# A nanobody against a VRR-NUC domain containing protein

The nanobody covers a surface on the C-terminal half of its target, a VRR-NUC domain containing protein. A short β-strand runs through the middle of the site, with a polar helix on one side, a partly hydrophobic helix on the other and a loop nearby. None of these binders has been made or assayed, so structures and binding effects alike are predictions.

Target sequence: MKESEVQRKITLQLEKRGWIVVKLIKTTMNGIPDLMALKDGKTVFIEVKTDNGVTSELQKFRHEKLRSQGFAVYVCTSFDEISLFF

Starting nanobody: QVQLVETGGGLVQTGGSLRLSCKASGRTFSLALVGWFRQAPGKERDFVAKIRLVDGATTYADSVKGRFTISRDNASNMVYLLMNNLKPEDTAVYYCAASYSLSLRLTGTEYFDYWGQGTQVTVSS

Here is the predicted structure of the unmutated complex.
Amino acid sequence: MKESEVQRKITLQLEKRGWIVVKLIKTTMNGIPDLMALKDGKTVFIEVKTDNGVTSELQKFRHEKLRSQGFAVYVCTSFDEISLFF
Amino acid sequence: QVQLVETGGGLVQTGGSLRLSCKASGRTFSLALVGWFRQAPGKERDFVAKIRLVDGATTYADSVKGRFTISRDNASNMVYLLMNNLKPEDTAVYYCAASYSLSLRLTGTEYFDYWGQGTQVTVSS
Repeated sequence: MKESEVQRKITLQLEKRGWIVVKLIKTTMNGIPDLMALKDGKTVFIEVKTDNGVTSELQKFRHEKLRSQGFAVYVCTSFDEISLFF
Repeated sequence: QVQLVETGGGLVQTGGSLRLSCKASGRTFSLALVGWFRQAPGKERDFVAKIRLVDGATTYADSVKGRFTISRDNASNMVYLLMNNLKPEDTAVYYCAASYSLSLRLTGTEYFDYWGQGTQVTVSS
């Protein structure tokens, strides 16, 4: 399953559960997570990887910067892995 | 910035039991998985078990399934590895590791973000 298909499935399922989901396509920052999920004043960032994908060093750096500001950043390969948070 | 500290290692006879503990501290709110790896002298660091913190779902290496049990206590930021029916082949330094990945499928060291210092487990014949 392609990464874009996984992202689409995650987006649709989270929206059904009342989340606003923003796909981060073009930003001022390299390494930003793929998705930003918003609900009830909470923000959760989601990095989607397919197959055996590894978080790159740039992604790790960016994710840690976000975490240092109090935001959760998760890495997942499918919606089933994140459904319990949402 | 997460710190992991293992305790509970030691010397045990074949067939015996040990329980390892891993205490997580620091910025732990975003951790997704905690697991255990082990490394015998001259060998690679091998996956043992992991637990997903939100729901308690687990994955075990085939070599330990049925003998080892991983569990968590989220209130204390503790993860435990109960090791029963220990064999000389289980002798290794055991490392606690933590990950921001939610995947139970991916078990390589490259998927883990933080590591403890290790605790020695020695199983005598």

Numbering is sequential along each chain, not by an antibody scheme. Substituted positions always belong to the binder, and target residues are marked as such. Each candidate is built from and compared with the baseline, the best design so far.

## CDR3 along the strand and polar helix

Candidate 1 changes Y to F at position 100 and Y to S at position 111. Y100 rests against target R67 and forms a backbone-to-backbone hydrogen bond with target V75. Y111 lies on target N52 and V54, hydrogen-bonding to the N52 backbone. Introduced into this binder, the pair is a large setback for predicted binding. No reliable complex emerges. Losing a hydroxyl at 100 and a whole ring at 111 may weaken two separate holds.

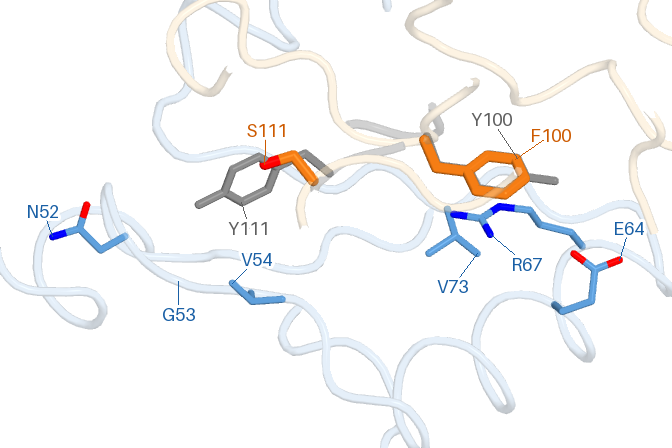
Y to F at 100 and Y to S at 111 near target N52, V54 and R67, with old side chains gray, new ones orange and target residues blue. Each close-up shows one of several predicted models, with close polar atoms joined by dashes; the text follows the consensus of the predictions, so the two can differ.

Candidate 2 changes S to N at position 101 and Y to K at position 114. S101 only grazes target V75, while Y114 hydrogen-bonds to target E64. The predicted call: better, and this becomes the baseline. N101 packs against V75, K114 forms a salt bridge with E64, and binder S30 gains contact with target R67. Fuller packing, charge pairing or both could account for the gain.

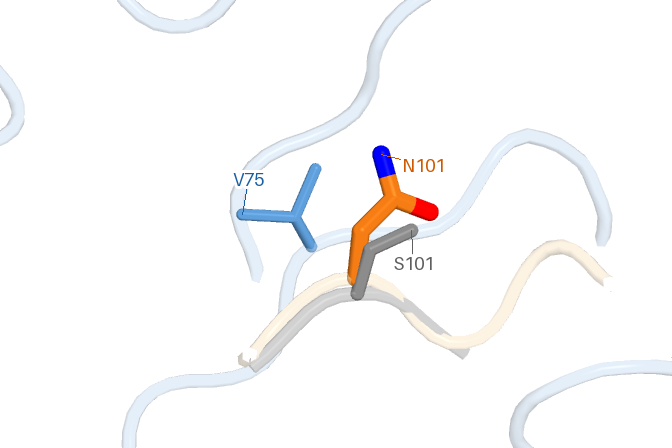
S to N at 101 beside target V75.

Candidate 3 changes R to T at position 27, which leans on target S68, and Y to R at position 100, on target R67 and V75. With the binder so modified, its predicted affinity falls sharply, and its placement becomes uncertain. Arginine at 100 would put a positive charge beside target R67, and threonine may be too short to reach S68.

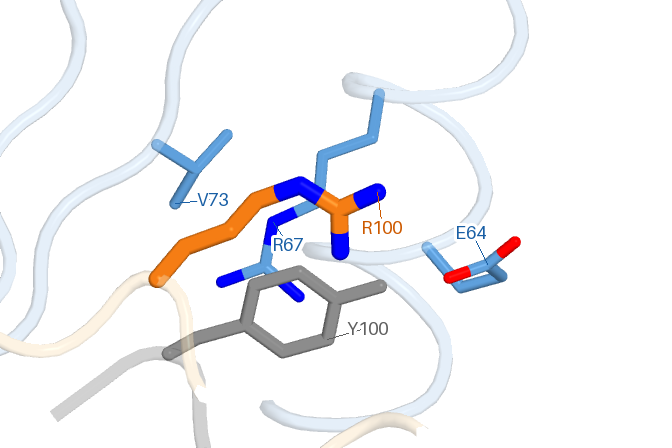
Y to R at 100 near target E64, R67 and V73.

## CDR2 and CDR3 at the C-terminal helix and loop

Candidate 4 changes R to N at position 52 and E to D at position 110. R52 brushes target E81, and E110 lies against target V54. The binder is now expected to bind far less readily, with no dependable docking. Both side chains get shorter and one loses its charge, but such modest contacts do not explain so large a drop.

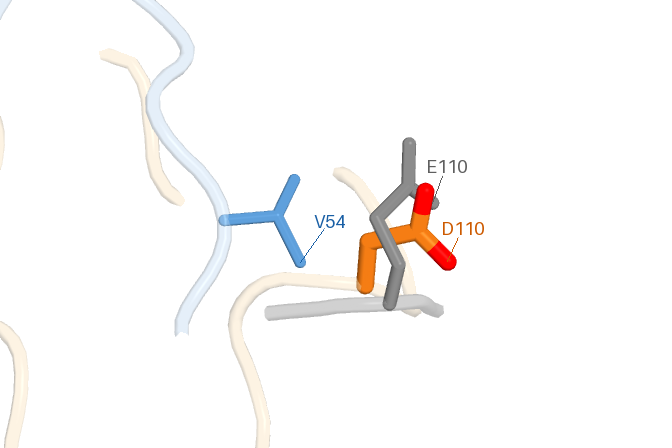
E to D at 110 beside target V54.

Candidate 5 changes D to T at position 55 and L to V at position 102. D55 touches target L84. L102 nestles among target Y74, E81, I82 and F85, and its backbone hydrogen-bonds to that of target V75. Together the substitutions are a major setback for modelled binding. The complex is too uncertain to read. Valine, shorter and branched near the backbone, may underfill the largely hydrophobic pocket, though T55 could also contribute.

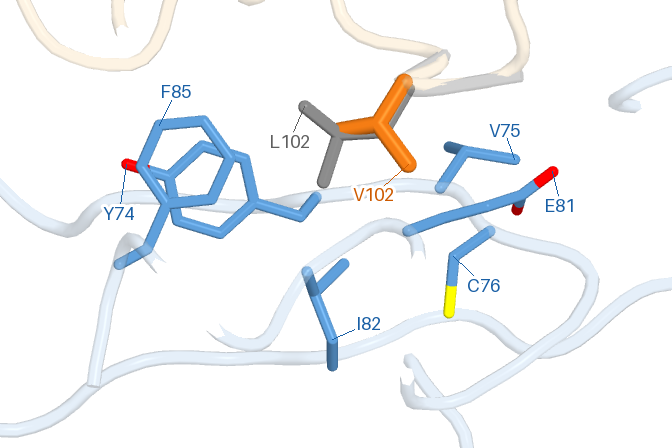
L to V at 102 among target Y74, V75, E81, I82 and F85.

Candidate 6 changes S to N at position 99, which has no lasting target contact, and E to K at position 110, on target V54. The computed call: much worse. N99 stays off the target, K110 still packs on V54, and binder L102 gains target C76. However, binder F29 and S30 both lose target R67, and S30 loses its hydrogen bond to the target V73 backbone. This suggests a shift that loosens CDR1.

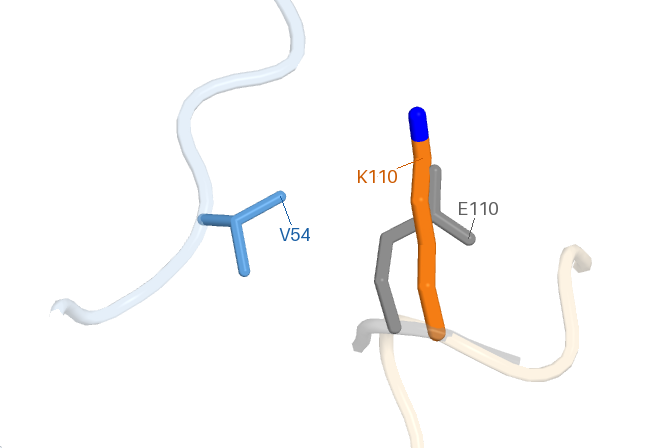
E to K at 110 beside target V54.

Candidate 7 changes Y to V at position 100 and L to W at position 102. Both old residues bond to the target V75 backbone, with Y100 on target R67 and L102 in the pocket by target Y74 and F85. Through these substitutions, predicted affinity drops steeply, and no convincing arrangement is found. Valine offers R67 less surface, while tryptophan may overfill the pocket.

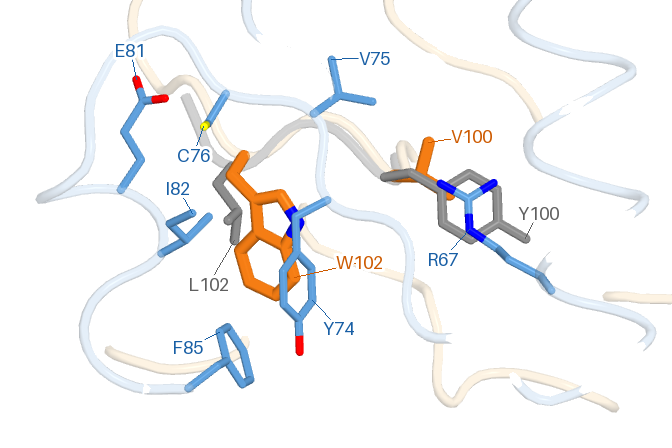
Y to V at 100 and L to W at 102 near target R67, Y74, V75 and F85.

Candidate 8 changes V to Y at position 54 and E to F at position 110. Binder V54 sits on target L84 and F85, while E110 meets the target's own V54. The modelled binder now engages much less readily and has no well-defined position. Aromatic rings often suit hydrophobic neighbours, but these two may need more room than the surface allows.

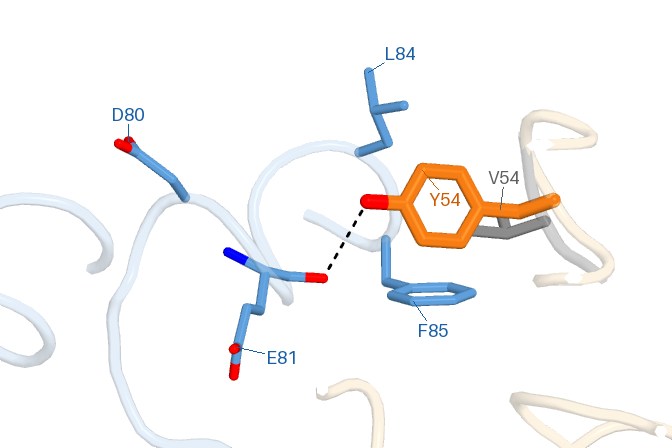
V to Y at binder position 54 near target E81, L84 and F85.

## The middle of CDR3

Candidate 9 changes N to Y at position 101 and K to R at position 114. N101 packs against target V75, and K114 is salt-bridged to target E64. Introduced together, they are an improvement for predicted binding, and both enter the baseline. Y101 keeps V75 and hydrogen-bonds to the backbone and side chain of target T55, while binder L102 adds target C76. R114 has no persistent contact, so the salt bridge appears dispensable. Tyrosine's reach from strand to loop is the likelier source of the gain, though it is not tested alone.

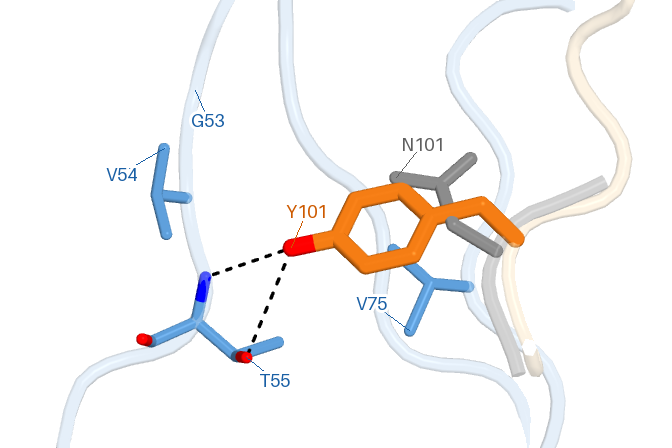
N to Y at 101 near target G53, V54, T55 and V75.

Candidate 10 changes Y to N at position 101, which spans target T55 and V75, and E to K at position 110, now only skimming target V54. The predicted call: worse. N101 retains V75 but loses the bonds to T55, and K110 packs on V54. Asparagine probably cannot reach the loop, although the charge reversal at 110 may share the cost.

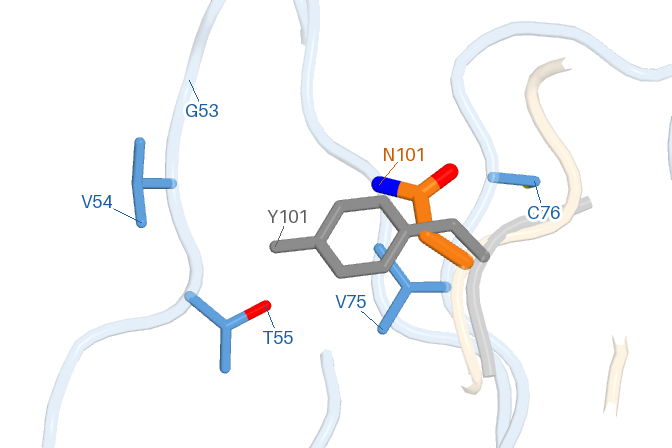
Y to N at 101 near target T55 and V75.

Candidate 11 changes Y to F at position 101 and S to N at position 103. Y101 bonds to target T55 and packs on target V75, while S103 lightly touches target T77 and E81. It is through this pair that the binder is modified, and its computed affinity falls a long way. No trustworthy complex results. Phenylalanine lacks the hydroxyl to bond with T55, but asparagine at 101 also misses T55 and still docks, so crowding by N103 may matter too.

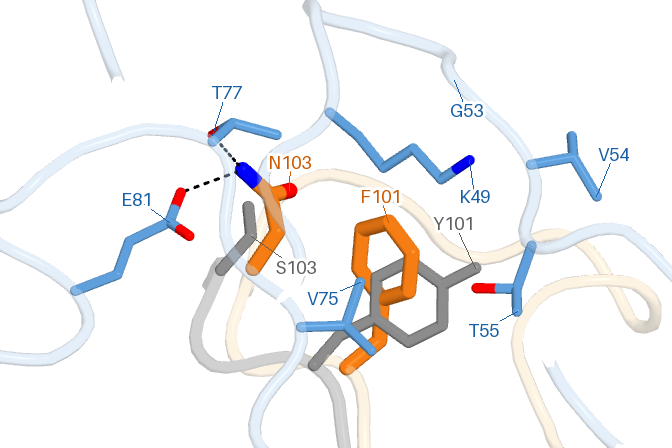
Y to F at 101 and S to N at 103 near target T55, V75, T77 and E81.

## CDR1 and the neighbouring loops

Candidate 12 changes S to L at position 30 and R to W at position 52. S30 touches target A72 and hydrogen-bonds to the target V73 backbone. R52 grazes target E81 and L84. The binder is now predicted to bind far less readily, without a credible docking. Leucine has no hydroxyl to offer the strand, and tryptophan replaces a flexible charge near E81 with rigid bulk. Either could be responsible.

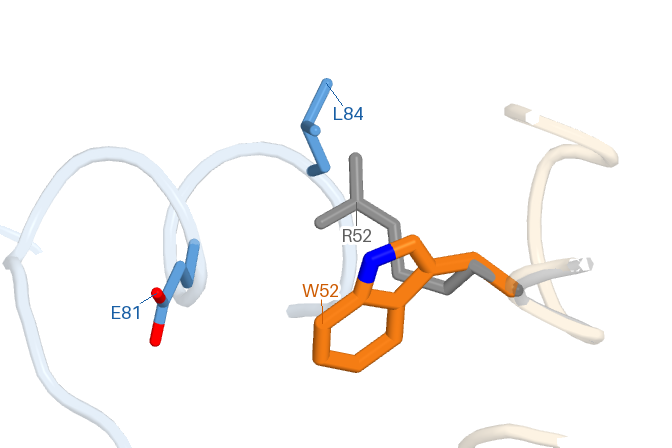
R to W at 52 near target E81 and L84, with the variant laid onto the earlier design's pose.

Candidate 13 changes Y to F at position 100, on target R67 and V75, and S to R at position 103, just reaching target T77 and E81. In this binder, the two are a severe setback for predicted binding. The placement is unresolved. Arginine might have paired with E81 but may not fit. F100 also appears in candidate 1, which casts suspicion on it without isolating it.

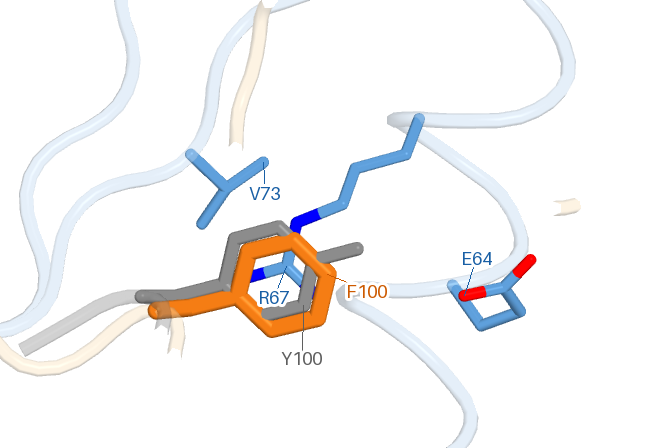
Y to F at 100 near target E64, R67 and V73.

Candidate 14 changes F to V at position 29 and Y to G at position 100. F29 covers target G70, F71 and A72, and Y100 lies on target R67 while bonding to target V75. The modelled call: worse. V29 reaches only G70, and G100 keeps the backbone bond but loses R67. Binder Y101 trades its bond with the target T55 side chain for packing there and a bond to the target G53 backbone. The complex survives without either ring, but reduced packing probably weakens it.

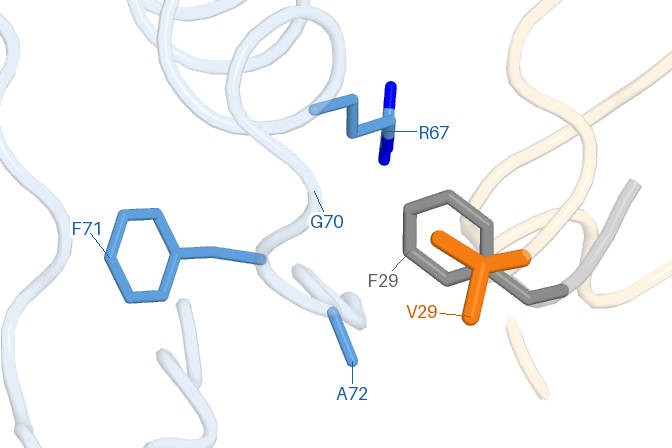
F to V at 29 near target R67, G70, F71 and A72.

Candidate 15 changes L to S at position 33, which has no regular target contact, and Y to H at position 100, on target R67 and V75. With these substitutions, expected affinity falls. S33 remains off the target. H100 keeps both contacts and adds a hydrogen bond to R67, while binder Y101 loses its bond to the target T55 side chain. The added bond may not repay that loss and the smaller ring.

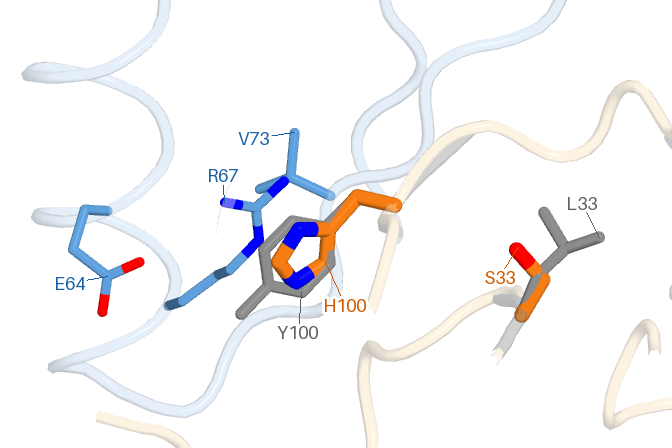
Y to H at 100 and L to S at 33, with target E64, R67 and V73.

Candidate 16 changes L to I at position 31 and L to N at position 33. L31 scarcely meets target Y74, and L33 has no stable contact. The binder is now predicted to bind much more readily, and this becomes the baseline. Neither new residue holds the target. Instead, binder R27 gains a hydrogen bond to the target S68 backbone, and binder A32 and R52 pack on target F85. Binder S30 lets go of target A72, and binder L106 of target N52. The effect looks indirect, perhaps a reshaping of CDR1 that seats its neighbours better.

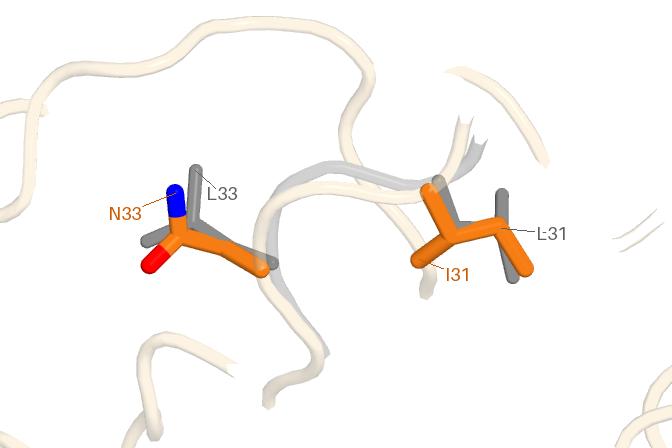
L to I at 31 and L to N at 33, with no target residue close enough to be drawn.

Candidate 17 changes F to Y at position 29 and Y to R at position 101. F29 covers target G70 through A72, and Y101 packs on target V75 and bonds to the target T55 backbone. Introduced here, the pair is a large setback for computed binding. No firm docking is obtained. The added hydroxyl at 29 may lack room or a partner, and flexible, charged arginine may be a poor stand-in for the ring at 101.

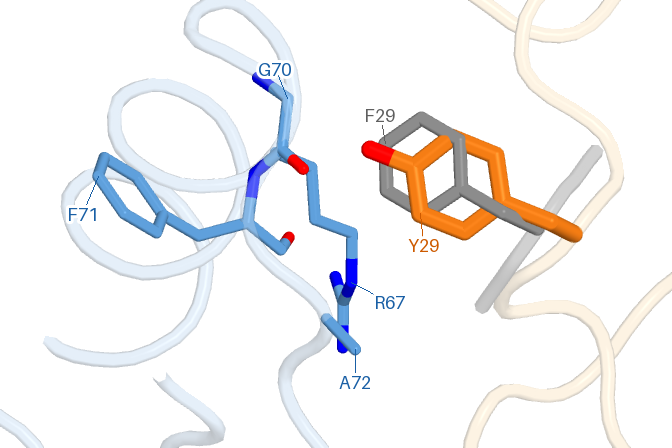
F to Y at 29 near target R67, G70, F71 and A72.

## The whole interface

The best design is candidate 16, carrying I31, N33, Y101 and R114. It is predicted to bind far better than the starting nanobody, and its interface is modelled with confidence.

Final sequence: QVQLVETGGGLVQTGGSLRLSCKASGRTFSIANVGWFRQAPGKERDFVAKIRLVDGATTYADSVKGRFTISRDNASNMVYLLMNNLKPEDTAVYYCAASYYLSLRLTGTEYFDRWGQGTQVTVSS

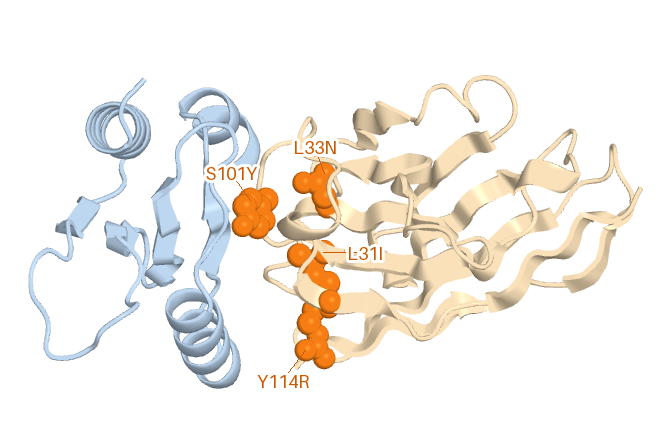
The final complex, with the target pale blue, the binder pale orange and side chains that differ from the start as orange spheres.

Because substitutions come in pairs, preferences at single positions are inferences. The predictions favor a CDR3 bonded to the backbone of target V75 through positions 100 and 102. They favor tyrosine at 100 against target R67, tyrosine at 101 spanning target V75 and T55, and a medium-sized leucine at 102 among target Y74, C76, E81 and F85.

Around this core, the favored binder keeps phenylalanine at 29 over target G70 through A72, a small polar serine at 30 for the target V73 backbone, and arginine at 27 on target S68. Binder A32, R52 and V54 gather around target F85, while E110 and Y111 cover the loop at target N52 and V54. Isoleucine at 31 with asparagine at 33 appears to help without direct contact, and a salt bridge from 114 to target E64 seems optional.

The predictions disfavor every pair that replaces Y100, Y101 or F29, shrinks or enlarges L102, or alters E110. They also argue against added bulk at binder positions 30, 52, 54 and 103, and against assuming that phenylalanine and tyrosine are interchangeable on this surface.